Engineer: A phenylalanine with a histidine beside it sits on a helix at the binding site of this YpoC-like domain-containing protein from Bacillaceae, facing a 71-residue minibinder.

The target sequence is: MGELGKRDSIPSELEHPLFHELIRRNLPIQANDNQEGLFTHEILYFQQMTDGGPWAVAEDSVPPLLKEWEALKVDISSLFNTRNKEEILILMKKGIGLFLQLLYWSNGRPVVLAGLPDVSELSLQPINCQERLGFLLKRPDGFHSFIQLGELIEEQKKRFNTSIAKI

The starting binder is: SDEDIELDPEQEAALEAVFEELDARGRSELDWEIIDDAFDRLEDLPFEQRIAVARVVIRRLNRRYAEFLAQ

The predicted pose of the binder on its target:
């Protein structure tokens, strides 16, 4: 018999104000459920329901993240052009979540939200990622945050592609 | 090269005004209000030009911030 309270609560590794409601809304997640949504694999992993996740096979799991970002970028850009602020925040949370998955999975690690923007333990990251990410987390609905997010994703994509081409 | 974004003289002047404003308000840490105000000056540009100039601004800000952190 599993511990019902553990599966109904956010793992401590995934506690962060920006993502709290999004994660809480999706609990509990069962291991045989469709694993859609941000951080679903991390939730199961930190709940000890799985032994690993997409971070162990980044060459296969990263390209879909980048494809999803390309579609999302178009939608966010349109919202900034029409100045629709409430929808901007919703989509920017998705975009920042995609970047975090890209960042951590390309380092072979599950996303950890607690302690952001400290990412000093990740060897493969954009220049000054901690300060640039901190900027995003404080002002997630800003136009400049949208531009910075795109730069971070592009830089991490290039670094990841270089890292797997060395073979 | 996609890294060789060239600004016309009016865009370059607008960018210089953004950095002059950031410098005038002090820089012990990033000040989000200064950054928001600086980007508001770009909204008179056509949207595609706003994207291009904003990318230049963000890239230069990232470099200046790296130099600040290296002290």
């Amino acid at each position: 018999m599993g511990e019902l309270g553990k599966r109904d609560s956010i793992p401590s590794e995934l506690e962060h104000p920006l993502f709290h409601e999004l994660i809480r809304r999706n609990l509990p997640i069962q291991a045989n459920d469709n694993q859609e949504g941000l951080f679903t694999h991390e939730i199961l992993y930190f709940q000890q329901m799985t032994d690993g996740g997409p971070w162990a096979v980044a060459e296969d799991s990263v390209p879909p993240l980048l494809k999803e970002w390309e579609a999302l970028k178009v939608d966010i850009s349109s919202l900034f052009n029409t100045r629709n602020k409430e929808e901007i925040l919703i989509l920017m949370k998705k975009g920042i979540g995609l970047f975090l998955q890209l960042l951590y999975w390309s380092n072979g690690r599950p996303v950890v939200l607690a302690g952001l923007p400290d990412v000093s333990e990740l060897s493969l990251q954009p220049i000054n990622c901690q300060e640039r990410l901190g900027f995003l987390l404080k002002r997630p609905d800003g136009f400049h945050s949208f531009i910075q997010l795109g730069e971070l994703i592009e830089e991490q994509k290039k670094r990841f592609n270089t890292s797997i081409a060395k073979i | 090269s996609d890294e060789d974004i060239e600004l016309d003289p009016e865009q370059e002047a607008a960018l210089e005004a953004v950095f002059e404003e950031l410098d005038a308000r002090g820089r012990s840490e990033l000040d989000w209000e200064i950054i928001d105000d600086a980007f508001d000056r770009l909204e008179d540009l056509p949207f595609e030009q706003r994207i291009a100039v904003a990318r230049v601004v963000i890239r230069r800000l990232n470099r200046r911030y790296a130099e600040f952190l290296a002290q």

How do the two meet?

Analyst: The binder's second and third helices lie against that pair, F143 and H144, and nearby residues including F135 and I147. Every residue I mention numbered above 71 is the target's, and the rest are the binder's. All structures and binding effects here are predicted by computation, not measured.

Engineer: What does I51V, in the third helix, do?

Analyst: It ranks about level with the start and is not kept. Valine is a methylene smaller than isoleucine but still rests against F143, so that extra carbon seems dispensable.

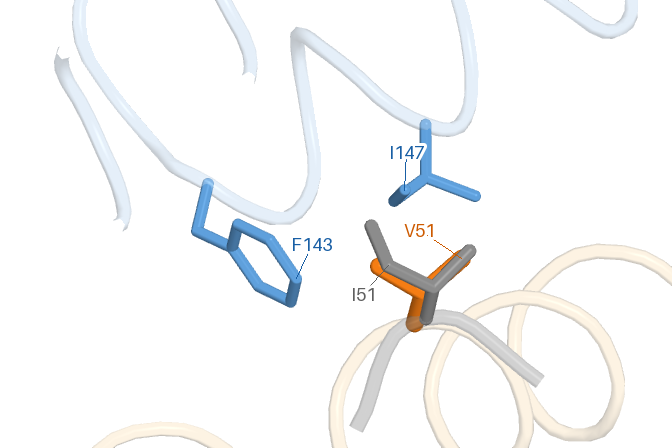
I51V with target F143 and I147, showing the old side chain in gray, the new one in orange and target residues in blue. The close-ups each come from a single predicted structure, whose polar contacts are dashed; a bond that most other predictions lack is treated as absent in the text.

Engineer: And F39H, in the second helix?

Analyst: The prediction is essentially unchanged, so the start stays. Phenylalanine lies against H144, and histidine touches both H144 and F143. A more polar flat ring apparently serves equally well.

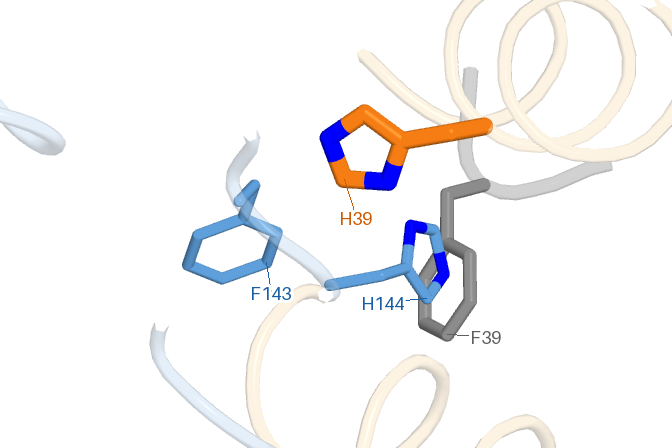
F39H with target F143 and H144.

Engineer: What about D36S with L69D?

Analyst: The pair comes out roughly even and is set aside. D36 forms a salt bridge with R139 and a hydrogen bond to H144, whereas serine only grazes H144. Position 69 is marginal either way, brushing N128. Those polar bonds look expendable here, though one substitution could mask the other.

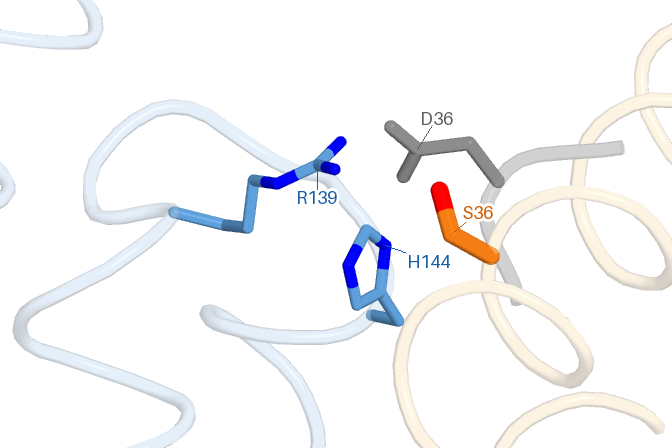
D36S with target R139 and H144.

Engineer: How does F39H fare alongside R55F?

Analyst: That variant ranks lower and is dropped. H39 keeps the H144 contact. F55 lies against I147 and E151 but cannot make arginine's salt bridge to E151. Since F39H alone is neutral, suspicion falls on R55F, perhaps because a bulky ring sits poorly beside a carboxylate.

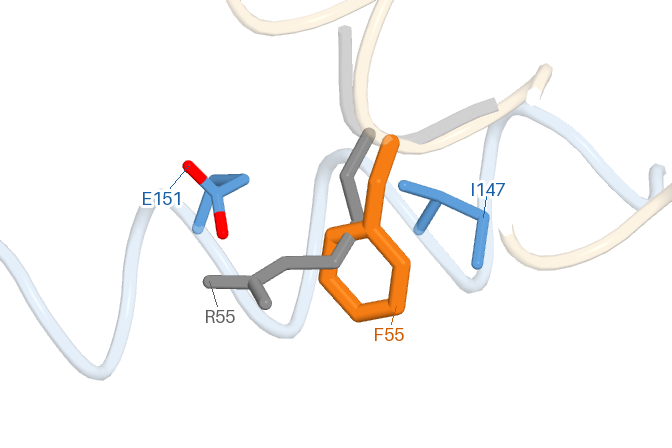
R55F with target I147 and E151.

Engineer: What happens with A54L and N62Y, both in the third helix?

Analyst: They come out far behind in the prediction and are discarded. Originally A54 nestles against F143 and I147, while N62 leans on R132 and hydrogen-bonds to Q148. The variant has no reliable binding pose, so its contacts can't be read. Both side chains grow, making crowding plausible, but neither can be singled out.

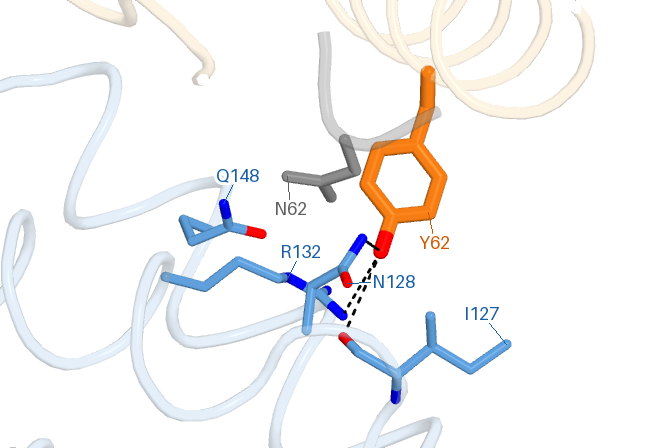
N62Y with target I127, N128, R132 and Q148.

Engineer: And N62F alone?

Analyst: It ranks about the same as the start, which remains the best design so far. The hydrogen bond to Q148 goes, but the ring spreads over R132, F135 and Q148, and binder W32 and I58 pick up H144. Added packing may repay the lost bond. Tolerance of a ring here also hints that A54L is the trouble in the previous variant, although tyrosine's hydroxyl could matter.

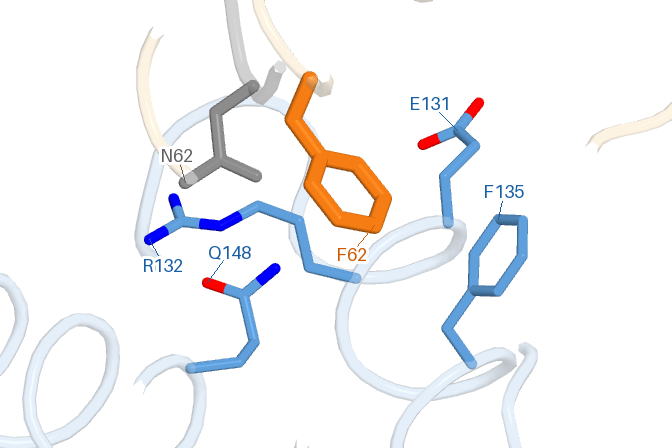
N62F with target E131, R132, F135 and Q148.

Engineer: What comes of W32V with Y65Q?

Analyst: This variant is superior by the score and becomes the best design so far. In the second helix, tryptophan covers F135 and K138, while valine meets F135 and R139. In the third, glutamine stays against E131 without tyrosine's hydrogen bond. Smaller side chains may let the helices settle more comfortably, but the credit can't be divided.

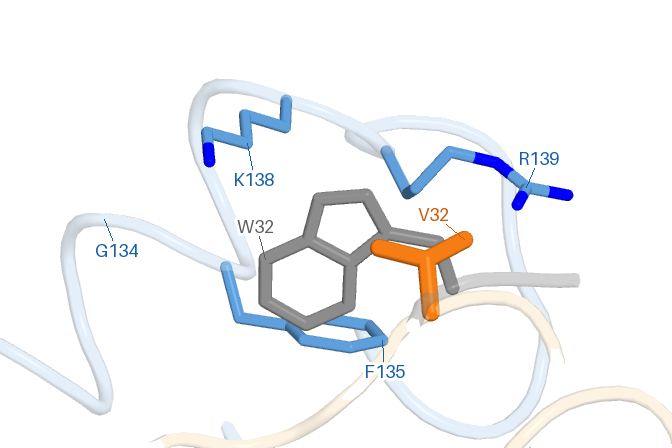
W32V with target G134, F135, K138 and R139.

Engineer: On that background, what do F47T and R50Q do?

Analyst: They are predicted to weaken binding and are not carried forward. F47, in the third helix, spans S77, F80, N81 and F143. Threonine reaches only N81, albeit with a hydrogen bond. Q50 retains the F143 contact and removes a positive charge near R83, which ought to help, so the lost aromatic packing is the likelier cause.

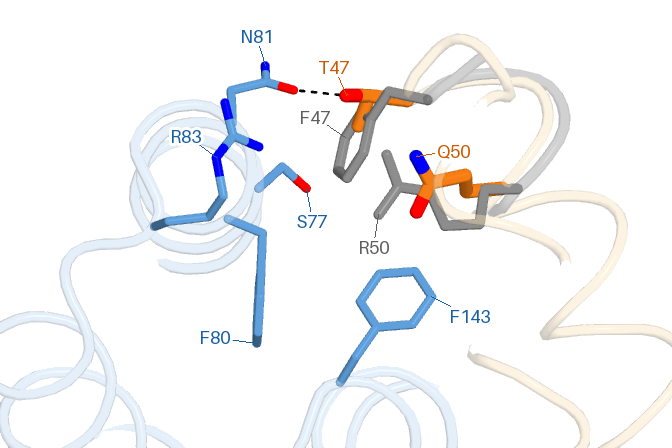
F47T and R50Q with target S77, F80, N81, R83 and F143.

Engineer: How about N62L?

Analyst: It ranks far worse than the best design so far, so asparagine stays. Leucine keeps R132 but loses the bond to Q148. Elsewhere, binder I35 leaves F135, and Q65 gains a hydrogen bond to N128. My inference is that leucine offers neither asparagine's polar bond nor phenylalanine's broad face, though the phenylalanine result comes from the earlier background.

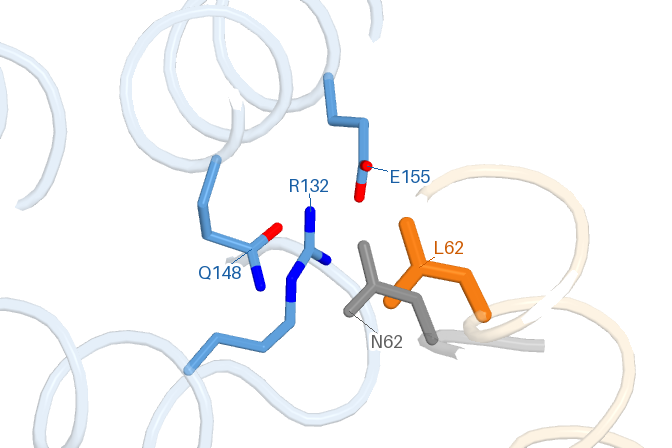
N62L with target R132, Q148 and E155.

Engineer: What is the effect of F47D with A66P?

Analyst: The pair is inferior by the score and is left behind. Aspartate hydrogen-bonds to N81 but gives up S77, F80 and F143, echoing threonine. At the far end of the third helix, A66 touches I127, while proline only skims N128 and may distort the helix. Either substitution could be responsible.

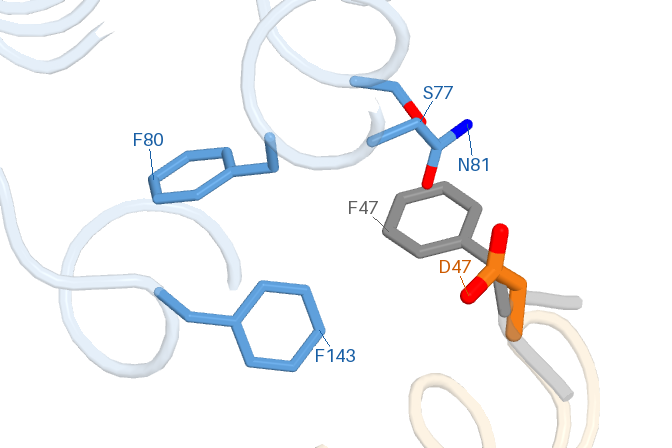
F47D with target S77, F80, N81 and F143.

Engineer: And R55I?

Analyst: It is predicted to strengthen binding and joins the best design so far. Isoleucine keeps the contact with I147 and gives up the salt bridge to E151. A compact aliphatic group probably suits I147 better than a long, flexible arginine does. Phenylalanine loses that bridge too, so its poorer showing seems more a matter of shape than of charge.

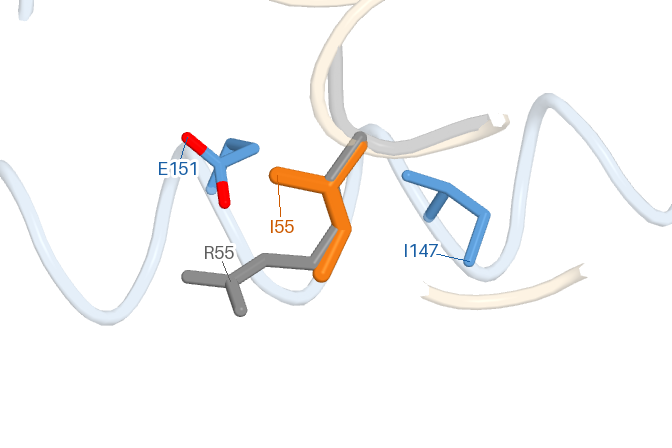
R55I with target I147 and E151.

Engineer: What does I58T do, one helical turn along?

Analyst: It ranks lower, and I58 is retained. Threonine still meets I147 and Q148 and adds H144, but binder I55 loses its hold on I147. A smaller, hydroxyl-bearing side chain probably loosens this hydrophobic cluster despite the added neighbor.

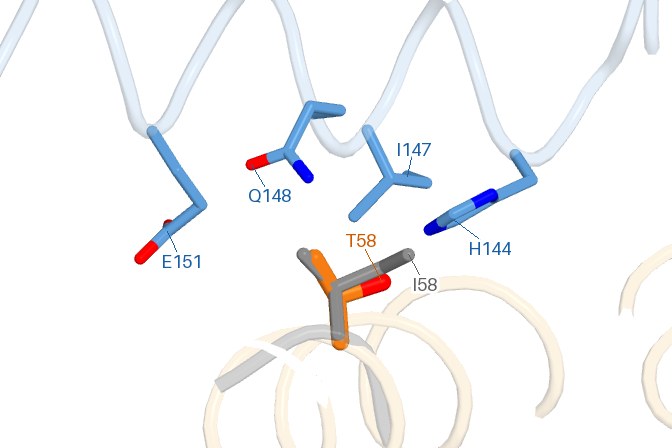
I58T with target H144, I147, Q148 and E151.

Engineer: What about L30N, in the loop before the second helix?

Analyst: The ranking hardly moves, and leucine stays. Neither side chain has a lasting contact with the target, which fits the indifference.

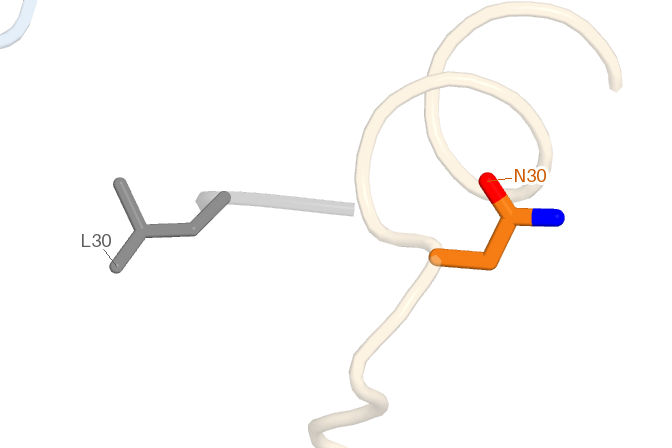
L30N with the old binder laid onto the new pose and no target residue near enough to draw.

Engineer: And D31S together with I35T?

Analyst: They come out behind in the prediction and are dropped. Loop residue D31 only brushes F135, but I35, in the second helix, sits against F135 and H144. Neither replacement holds a steady contact. The region also rearranges: V32 trades R139 for E131 and R132, the L30 backbone bonds to N128, and D36 loses its bond to H144. Losing isoleucine's hydrophobic bulk is a plausible cause, though it isn't isolated.

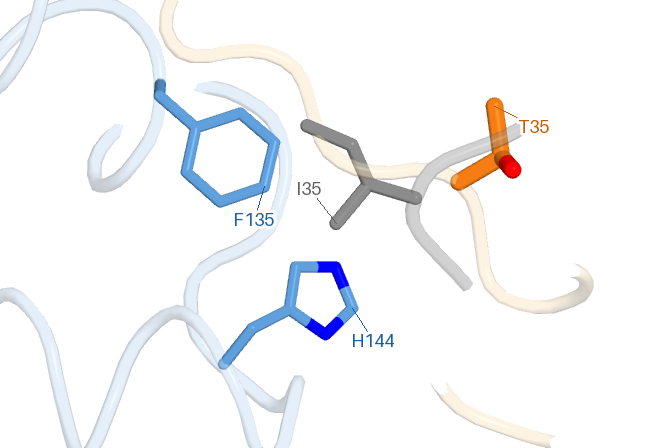
I35T with target F135 and H144.

Engineer: How do V32Y and D36H compare?

Analyst: That variant ranks worse, so V32 and D36 remain. Tyrosine keeps F135 but not R139. Histidine still touches H144, without the hydrogen bond or the salt bridge to R139. Because the earlier D36S variant loses those bonds at no net cost, added bulk, or both positions letting go of R139, may be the better explanation.

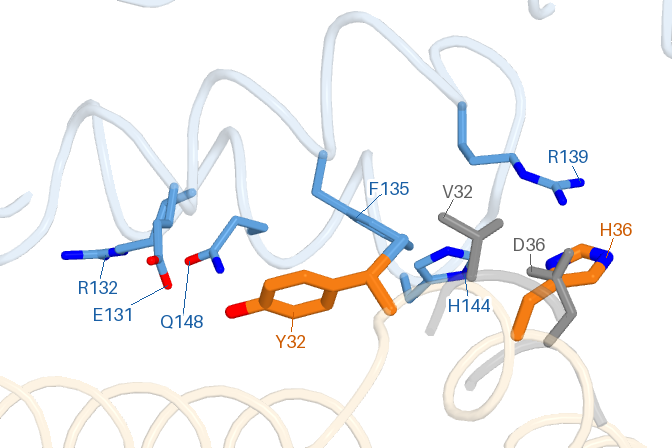
V32Y and D36H with target E131, R132, F135, R139, H144 and Q148.

Engineer: What do E43D and R50A give?

Analyst: They rank higher and are both kept. In the second helix, E43 has by now no steady contact, and aspartate just grazes R83. Alanine keeps only a faint touch of F143 where arginine lies against it, and binder I35 loses F135. These contacts don't explain the gain. Removing a positive charge from the vicinity of R83 may help, but neither substitution is seen alone.

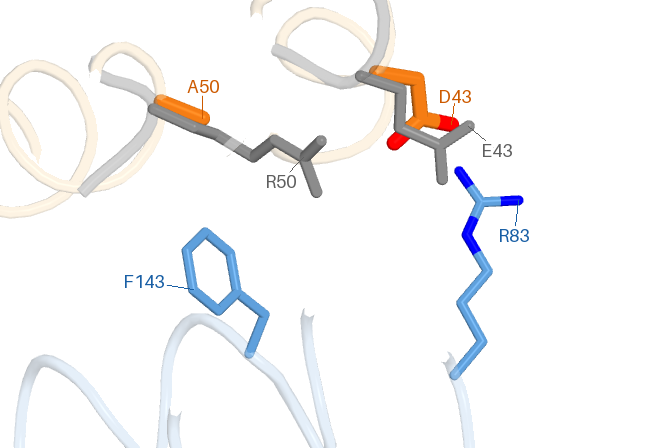
R50A and E43D with target R83 and F143.

Engineer: Which design is best overall?

Analyst: The one combining W32V, E43D, R50A, R55I and Y65Q. It ranks far higher than the start, and its predicted interface is confident.

Its sequence is: SDEDIELDPEQEAALEAVFEELDARGRSELDVEIIDDAFDRLDDLPFEQAIAVAIVVIRRLNRRQAEFLAQ

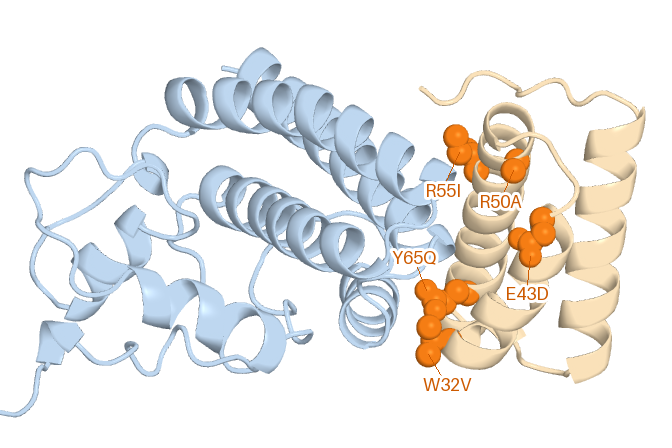
The whole final complex, with the target in pale blue, the binder in pale orange and side chains that differ from the start as orange spheres.

Engineer: So what does this target want from a binder?

Analyst: The predictions favor hydrophobic coverage of F143 and I147. That means an aromatic ring at binder position 47 reaching across to F80, isoleucine or valine at 51, probably a small residue at 54, and isoleucines at 55 and 58. Around H144, they favor a ring at 39 and a hydrophobic side chain at 35.

Among the polar contacts, N62 bonds to R132 and Q148, with phenylalanine a tolerated alternative on the starting background. D36 pairs with R139, though it may be dispensable, and R59 pairs with E151 but is never varied. The smaller V32, Q65, D43 and A50 are favored as the pairs in which they arrive.

The clearest things to avoid, by these predictions, are leucine at 62, threonine at 58, and A54L combined with N62Y. On evidence from paired substitutions, the predictions also disfavor small polar residues at 35 or 47 and bulky rings at 32 or 55.